User: A phenylalanine on a strand of a bacterial acyl-CoA thioesterase meets both a helix and a strand of my 66-residue minibinder.

The target is: MLSKDLSNYHDWHRTQLKIRFADLDKLAHVNNAKYLTYLESARIEYFQQIIGEEVNWSKQGIILAKASIDFLLPIQLEDIAVSVYTKCTRIGSKSFDLSYVITKDQGRIVASTGFTALVCFDYSENKTIEIPEKWRAKLEKN

The starting binder is: LTLEARARVDKSNDAVFYRRVRELAAKLLNEVGDGADPNPPGATIVFEVTLDPDDPDYLILTARIV

Here is the predicted structure of the unmutated complex.
Amino acid sequence: MLSKDLSNYHDWHRTQLKIRFADLDKLAHVNNAKYLTYLESARIEYFQQIIGEEVNWSKQGIILAKASIDFLLPIQLEDIAVSVYTKCTRIGSKSFDLSYVITKDQGRIVASTGFTALVCFDYSENKTIEIPEKWRAKLEKN
Amino acid sequence: LTLEARARVDKSNDAVFYRRVRELAAKLLNEVGDGADPNPPGATIVFEVTLDPDDPDYLILTARIV
């Protein structure tokens, strides 16, 4: 169940996360390392949405090849919740990019942006593989 | 002034890998923010992952503030 959406990202996947007291540093701001945790939660939820029930993690995986995160504004406890918006913004033959926007105030205020470049990988052969067609079809729809 | 950190990570353990990503980011941000401000304005962290040229079981994780 998601709260009201005041963002410019309404066609992106939205993950809403509560800000916890333990997330704060001594300045009462959410610790920068916690922003990375928010992105990880959003990526996991996004991937569960697009792949669903046919994941076979024992043979295939996703490896982070590159990532970037910009810290734009602080997040405080009185912001109550963050919304992370996630979209697949590039699809290659073996890799794809997920872009992220971390927001507060029901999506209205952008606090951070970033992306991850993810590569499909076969652990038994220690090599990159093409995006499975079933995954590709779902990534193309976002 | 060093705005880069590296770690060598066993590629067979995903949980350890992502923990090291967070650890490197925290290290760099503390150095730039003098440990007092976890959200320095305009900070951008870039991560790159490459194969360790000397051992195919390891990855080199490089974090850099831009």

How do they fit together?

Reply: That residue is target Phe71. The binder's second strand pairs with its strand through backbone hydrogen bonds, while the binder's first helix lies across target Leu36, Glu40 and Leu64. All structures and binding changes here are computed, not measured.

User: The first trial changes binder Tyr18 to His, Leu29 to Tyr and Glu48 to Gln. Tyr18 rests against target Arg43 and Leu64, Leu29 against target Asn32 and Phe71, and Glu48 grazes target Ala65 and Lys66. Tell me whether the variant gains or loses predicted affinity.

Reply: It loses predicted affinity. No reliable bound structure emerges, so no single mutation can be blamed.

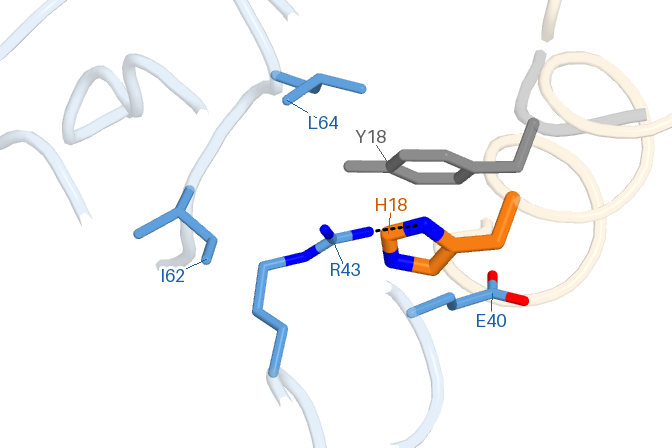
Tyr18 to His is shown near target Glu40, Arg43 and Leu64, with the old side chain gray, the new one orange and target residues blue. Only one of the repeated predictions is pictured each time, with dashes for its possible hydrogen bonds; the text follows the consensus of the predictions, so the two can differ.

User: Binder Asp14 brushes target Tyr123, while Pro38 touches target Asp25 and makes a backbone hydrogen bond to target Asn32. Do Asp14 to Ile and Pro38 to Glu improve recognition?

Reply: No; predicted recognition is about the same, so the start remains the running best. The binder shifts, Ile14 settles against target Tyr123, and Glu38 finds no lasting partner. Gains along the helix may offset losses in the loop.

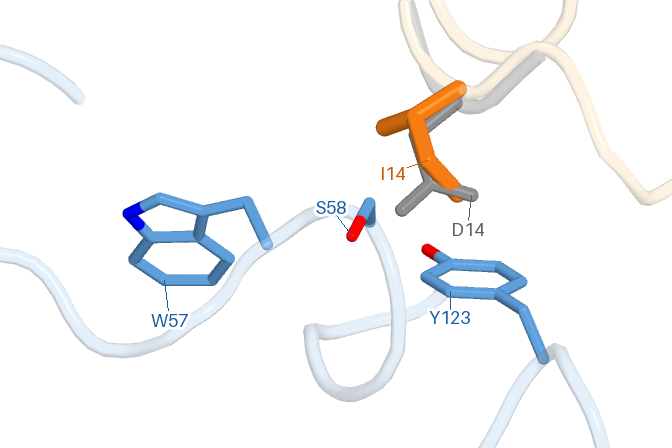
Asp14 to Ile is shown near target Trp57, Ser58 and Tyr123, with the old binder laid onto the new pose.

User: Next come Asn39 to Pro, Ala43 to Ile and Val49 to Ile. Asn39 contacts target Val30 and Asn32, Ala43 pairs with target Phe71, and Val49 meets target Leu64 and Ala65. True or false: the variant is predicted to bind less tightly than the running best.

Reply: True, and its placement is uncertain. Proline cannot supply asparagine's hydrogen bond to the target Val30 backbone, which may contribute.

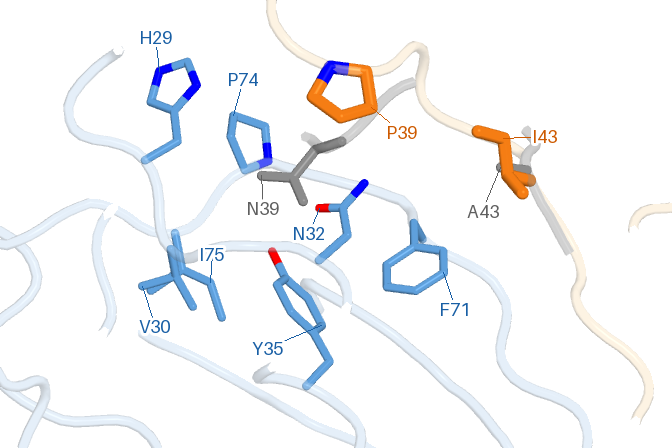
Asn39 to Pro and Ala43 to Ile appear with target Val30, Asn32 and Phe71.

User: Binder Ile45 pairs with target Ile69 and leans on target Phe71. Classify the effect of Ile45 to Phe on binding as increased, decreased or unchanged.

Reply: Decreased, in the prediction, with no dependable pose. The ring may be too bulky for the space beside target Phe71.

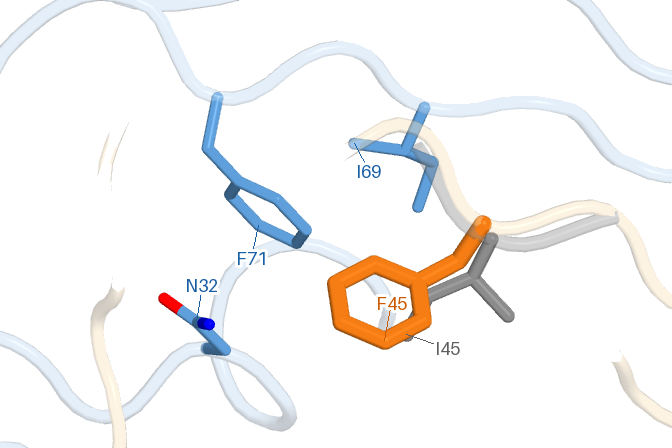
Ile45 to Phe is drawn with target Asn32, Ile69 and Phe71.

User: Binder Arg22 touches target Leu36 and forms a salt bridge with target Glu40. Binder Pro41 skims target Phe71, with which Ala43 pairs. Which way does affinity move with Arg22 to Pro, Pro41 to Leu and Ala43 to Gly?

Reply: Downward, as modelled, and the complex is poorly defined. Proline within a helix and glycine within a strand could each destabilize the binder.

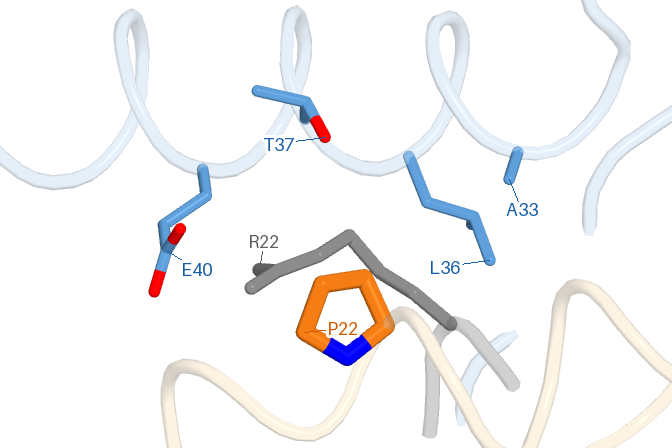
Arg22 to Pro appears beside target Leu36, Thr37 and Glu40.

User: Tell me whether Leu29 to Ala alone, at the contact with target Asn32 and Phe71, gains or loses affinity.

Reply: It loses predicted affinity and has no trustworthy pose. Alanine is probably too short to cover target Phe71. Tyrosine here was also part of a losing trial, so fit may matter more than bulk.

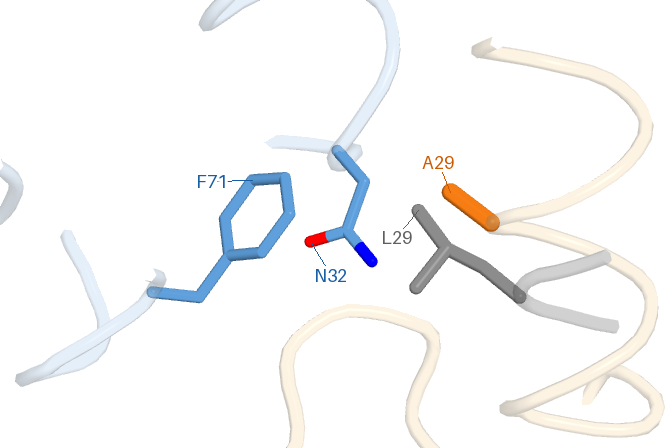
Leu29 to Ala is shown with target Asn32 and Phe71.

User: Binder Val49 sits against target Leu64 and Ala65, pairing with the latter's backbone. Does Val49 to Thr improve recognition?

Reply: Yes, predicted recognition improves, and this becomes the running best. Threonine keeps the strand pairing and adds a hydrogen bond to the target Leu64 backbone. It probably suits the site by combining valine's shape with a hydroxyl.

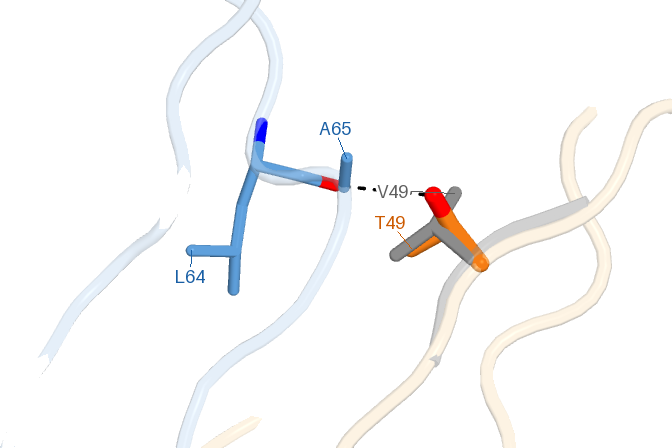
Val49 to Thr appears beside target Leu64 and Ala65.

User: With Thr49 in place, binder Lys11 contacts target Phe121 and Asn126, Pro38 touches target Leu27, and Ala43 still pairs with target Phe71. True or false: Lys11 to Met, Pro38 to Tyr and Ala43 to Glu together loosen binding.

Reply: True, modelled binding is weaker. Methionine cannot replace lysine's hydrogen bond to target Asn126, but without a credible pose the cause stays open.

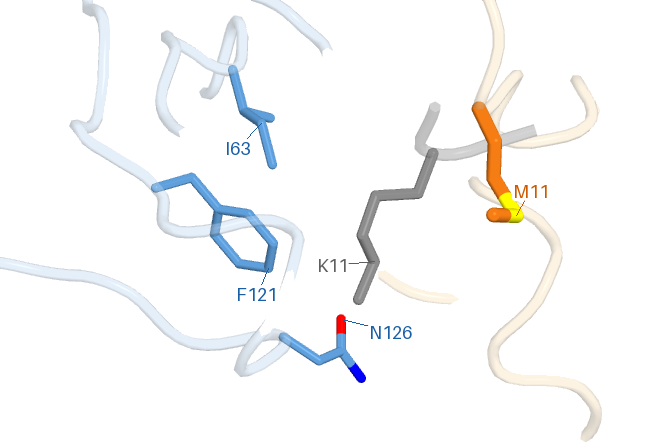
Lys11 to Met is shown near target Ile63, Phe121 and Asn126, with the variant laid onto the earlier design's pose.

User: Binder Gly42 shares a backbone hydrogen bond with target Phe71. How would you classify the effect of Gly42 to Glu?

Reply: Predicted binding is decreased, and no clear arrangement emerges. The entry to this strand may need glycine's small size or backbone freedom.

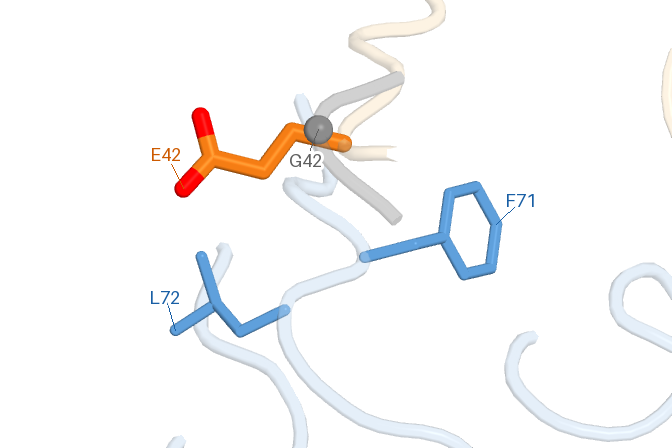
Gly42 to Glu is drawn beside target Phe71 and Leu72.

User: Which way does affinity move with Leu29 to Ala, Pro38 to Ala and Glu48 to Ala? Leu29 covers target Asn32 and Phe71, Pro38 meets target Leu27, and Glu48 lightly contacts target Ala65 and Lys66.

Reply: Sharply downward in the prediction, with no settled pose. Leu29 to Ala is unfavorable alone and probably contributes; the other mutations' shares are unknown.

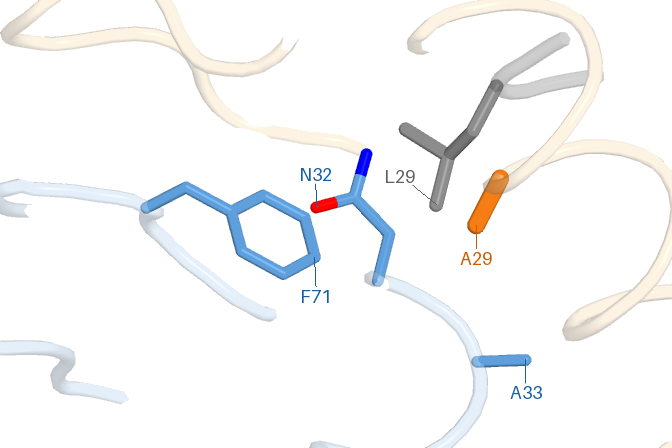
Leu29 to Ala appears with target Asn32, Ala33 and Phe71.

User: Binder Phe17 lies on target Leu64, while Arg22 touches target Leu36 and Thr37 and bridges to target Glu40. Tell me whether Phe17 to Leu with Arg22 to Glu gains or loses affinity.

Reply: It gains predicted affinity, and both mutations join Thr49 in the running best. Leu17 keeps the contact with target Leu64. Glu22 touches target Ala33, forms a salt bridge with target Lys34 and hydrogen-bonds to target Thr37. These partners may compensate for the lost bridge, though either mutation could drive the gain.

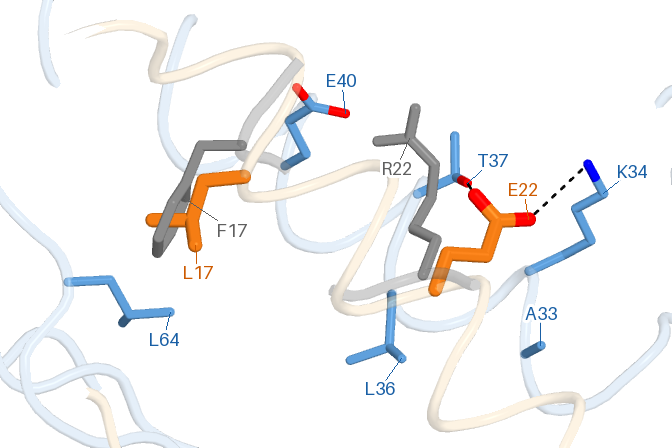
Arg22 to Glu and Phe17 to Leu are shown with target Lys34, Thr37, Glu40 and Leu64.

User: Binder Phe47 rests on target Leu36 and Ala67 and pairs with the latter's backbone. Does Phe47 to Ser improve recognition?

Reply: No, predicted recognition worsens greatly, and the binder cannot be placed reliably. Serine could still pair through its backbone, so the ring's hydrophobic packing is the likely loss.

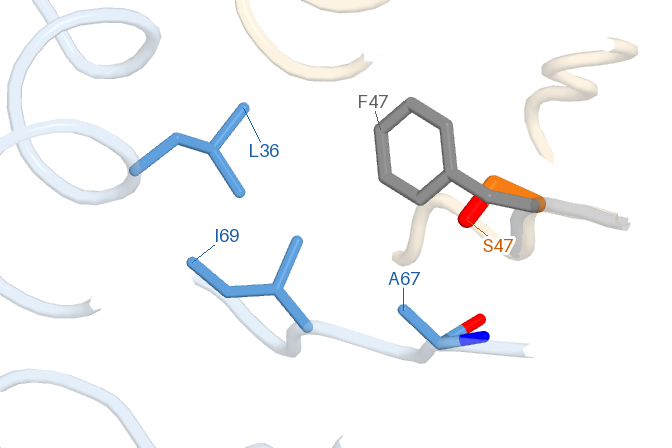
Phe47 to Ser is shown near target Leu36, Ala67 and Ile69, with the variant laid onto the earlier design's pose.

User: Binder Ala5, in the first strand, has no persistent target contact. True or false: Ala5 to Lys binds less tightly than the running best.

Reply: False; computed binding is roughly equal, probably because lysine does not engage the target either. The mutation is not kept.

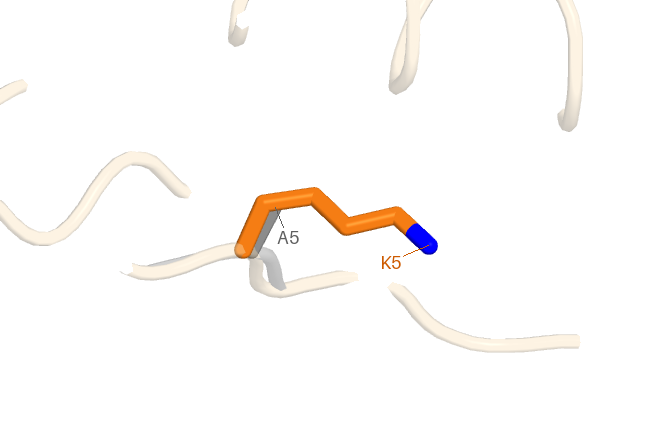
Ala5 to Lys is shown with no target residue close enough to draw.

User: Classify Val21 to Met, Pro41 to Phe and Glu48 to Tyr. Val21 touches target Leu36, Pro41 grazes target Phe71 and Leu72, and Glu48 now forms a salt bridge with target Lys66.

Reply: Predicted binding is increased, and all three enter the running best. Met21 spans target Leu36 and Leu64, and Phe41 nestles against target Asn32, Phe71, Leu72, Leu73 and Pro74. Tyr48 gives up the bridge and makes only glancing contact. Broader hydrophobic coverage probably explains the gain, though no mutation is isolated.

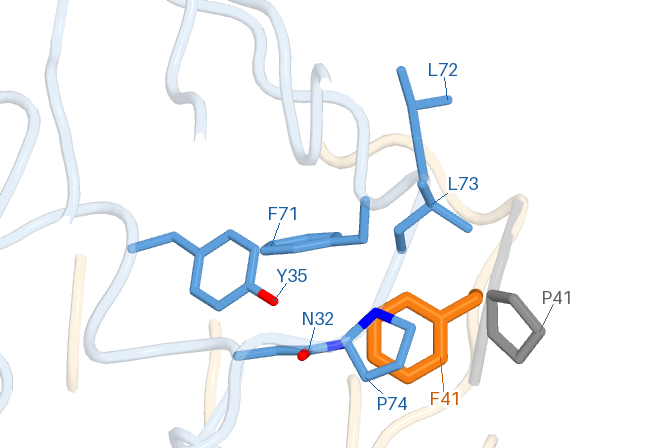
Pro41 to Phe appears among target Asn32, Phe71, Leu72, Leu73 and Pro74.

User: Binder Ser12 leans on target Tyr123, and the Pro40 backbone hydrogen-bonds to target Asn32. Which way does affinity move with Ser12 to Ala and Pro40 to Met?

Reply: Downward, as computed. Met40 keeps the backbone bond, but Ala12 only skims target Ile63 and Tyr123, and binder Lys11 loses target Ile63, Phe121 and Asn126. Those losses, or a looser loop without proline, may be responsible.

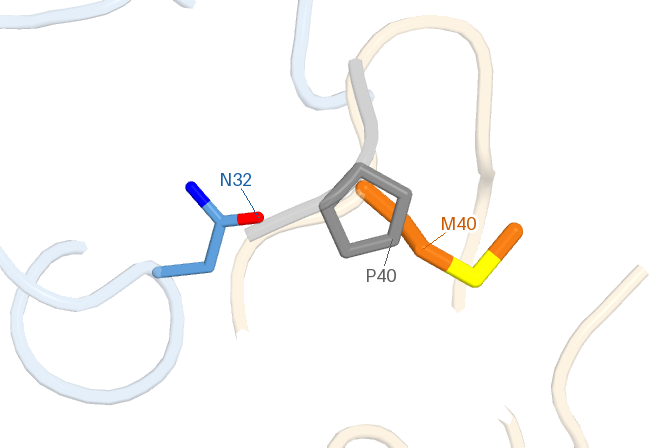
Pro40 to Met is drawn beside target Asn32.

User: Tell me whether Ser12 to Ala, Asn39 to Gln and Tyr48 to Glu gain or lose affinity together. Ser12 meets target Tyr123, Asn39 hydrogen-bonds to target Asp25 and Asn32, and Tyr48 brushes target Ala65 and Lys66.

Reply: Neither; predicted affinity is about unchanged, and the running best stands. Ala12 holds target Tyr123, Gln39 keeps target Asn32 but loses Asp25, and Glu48 lies against target Lys66. Alanine's tolerance here hints that Pro40 to Met causes the previous loss, although compensation is possible.

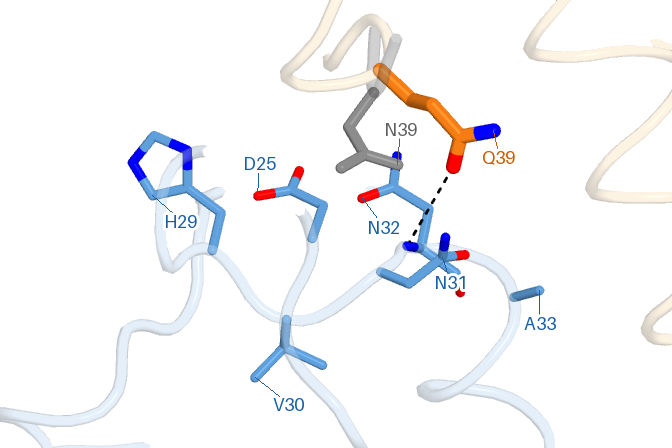
Asn39 to Gln appears with target Asp25, Val30 and Asn32.

User: Which design is best overall?

Reply: The one carrying Phe17 to Leu, Val21 to Met, Arg22 to Glu, Pro41 to Phe, Glu48 to Tyr and Val49 to Thr. It is predicted to bind far better than the start, with a confidently modelled interface.

Its sequence is: LTLEARARVDKSNDAVLYRRMEELAAKLLNEVGDGADPNPFGATIVFYTTLDPDDPDYLILTARIV

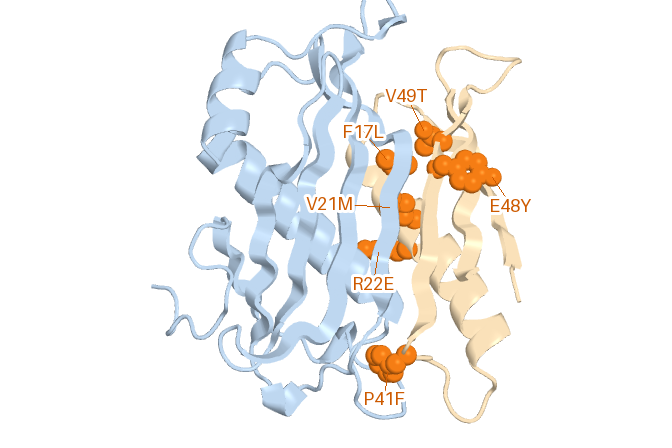
The whole final complex is shown with the target pale blue, the binder pale orange and side chains that differ from the start as orange spheres.

User: What does this target want from a binder?

Reply: The predictions favor a binder strand paired with the target backbone from Ala65 to Phe71, with glycine at binder position 42, isoleucine at 45, a large hydrophobic ring at 47 and threonine's hydroxyl at 49.

Around it, they favor nonpolar cover: binder Leu29 and Phe41 over target Phe71, and binder Leu17 and Met21 over the target's Leu36 and Leu64 patch. Polar links run from binder Lys11 to target Asn126, Glu22 to target Thr37, and Asn39 to target Asp25. Apart from Leu29, support for these surrounding residues comes from combined mutations. Binder positions 5 and 48 appear more permissive.

The predictions argue against shrinking binder Leu29 or Phe47, putting phenylalanine at 45 or glutamate at 42 and, less certainly, placing proline in the helix or removing it from position 40.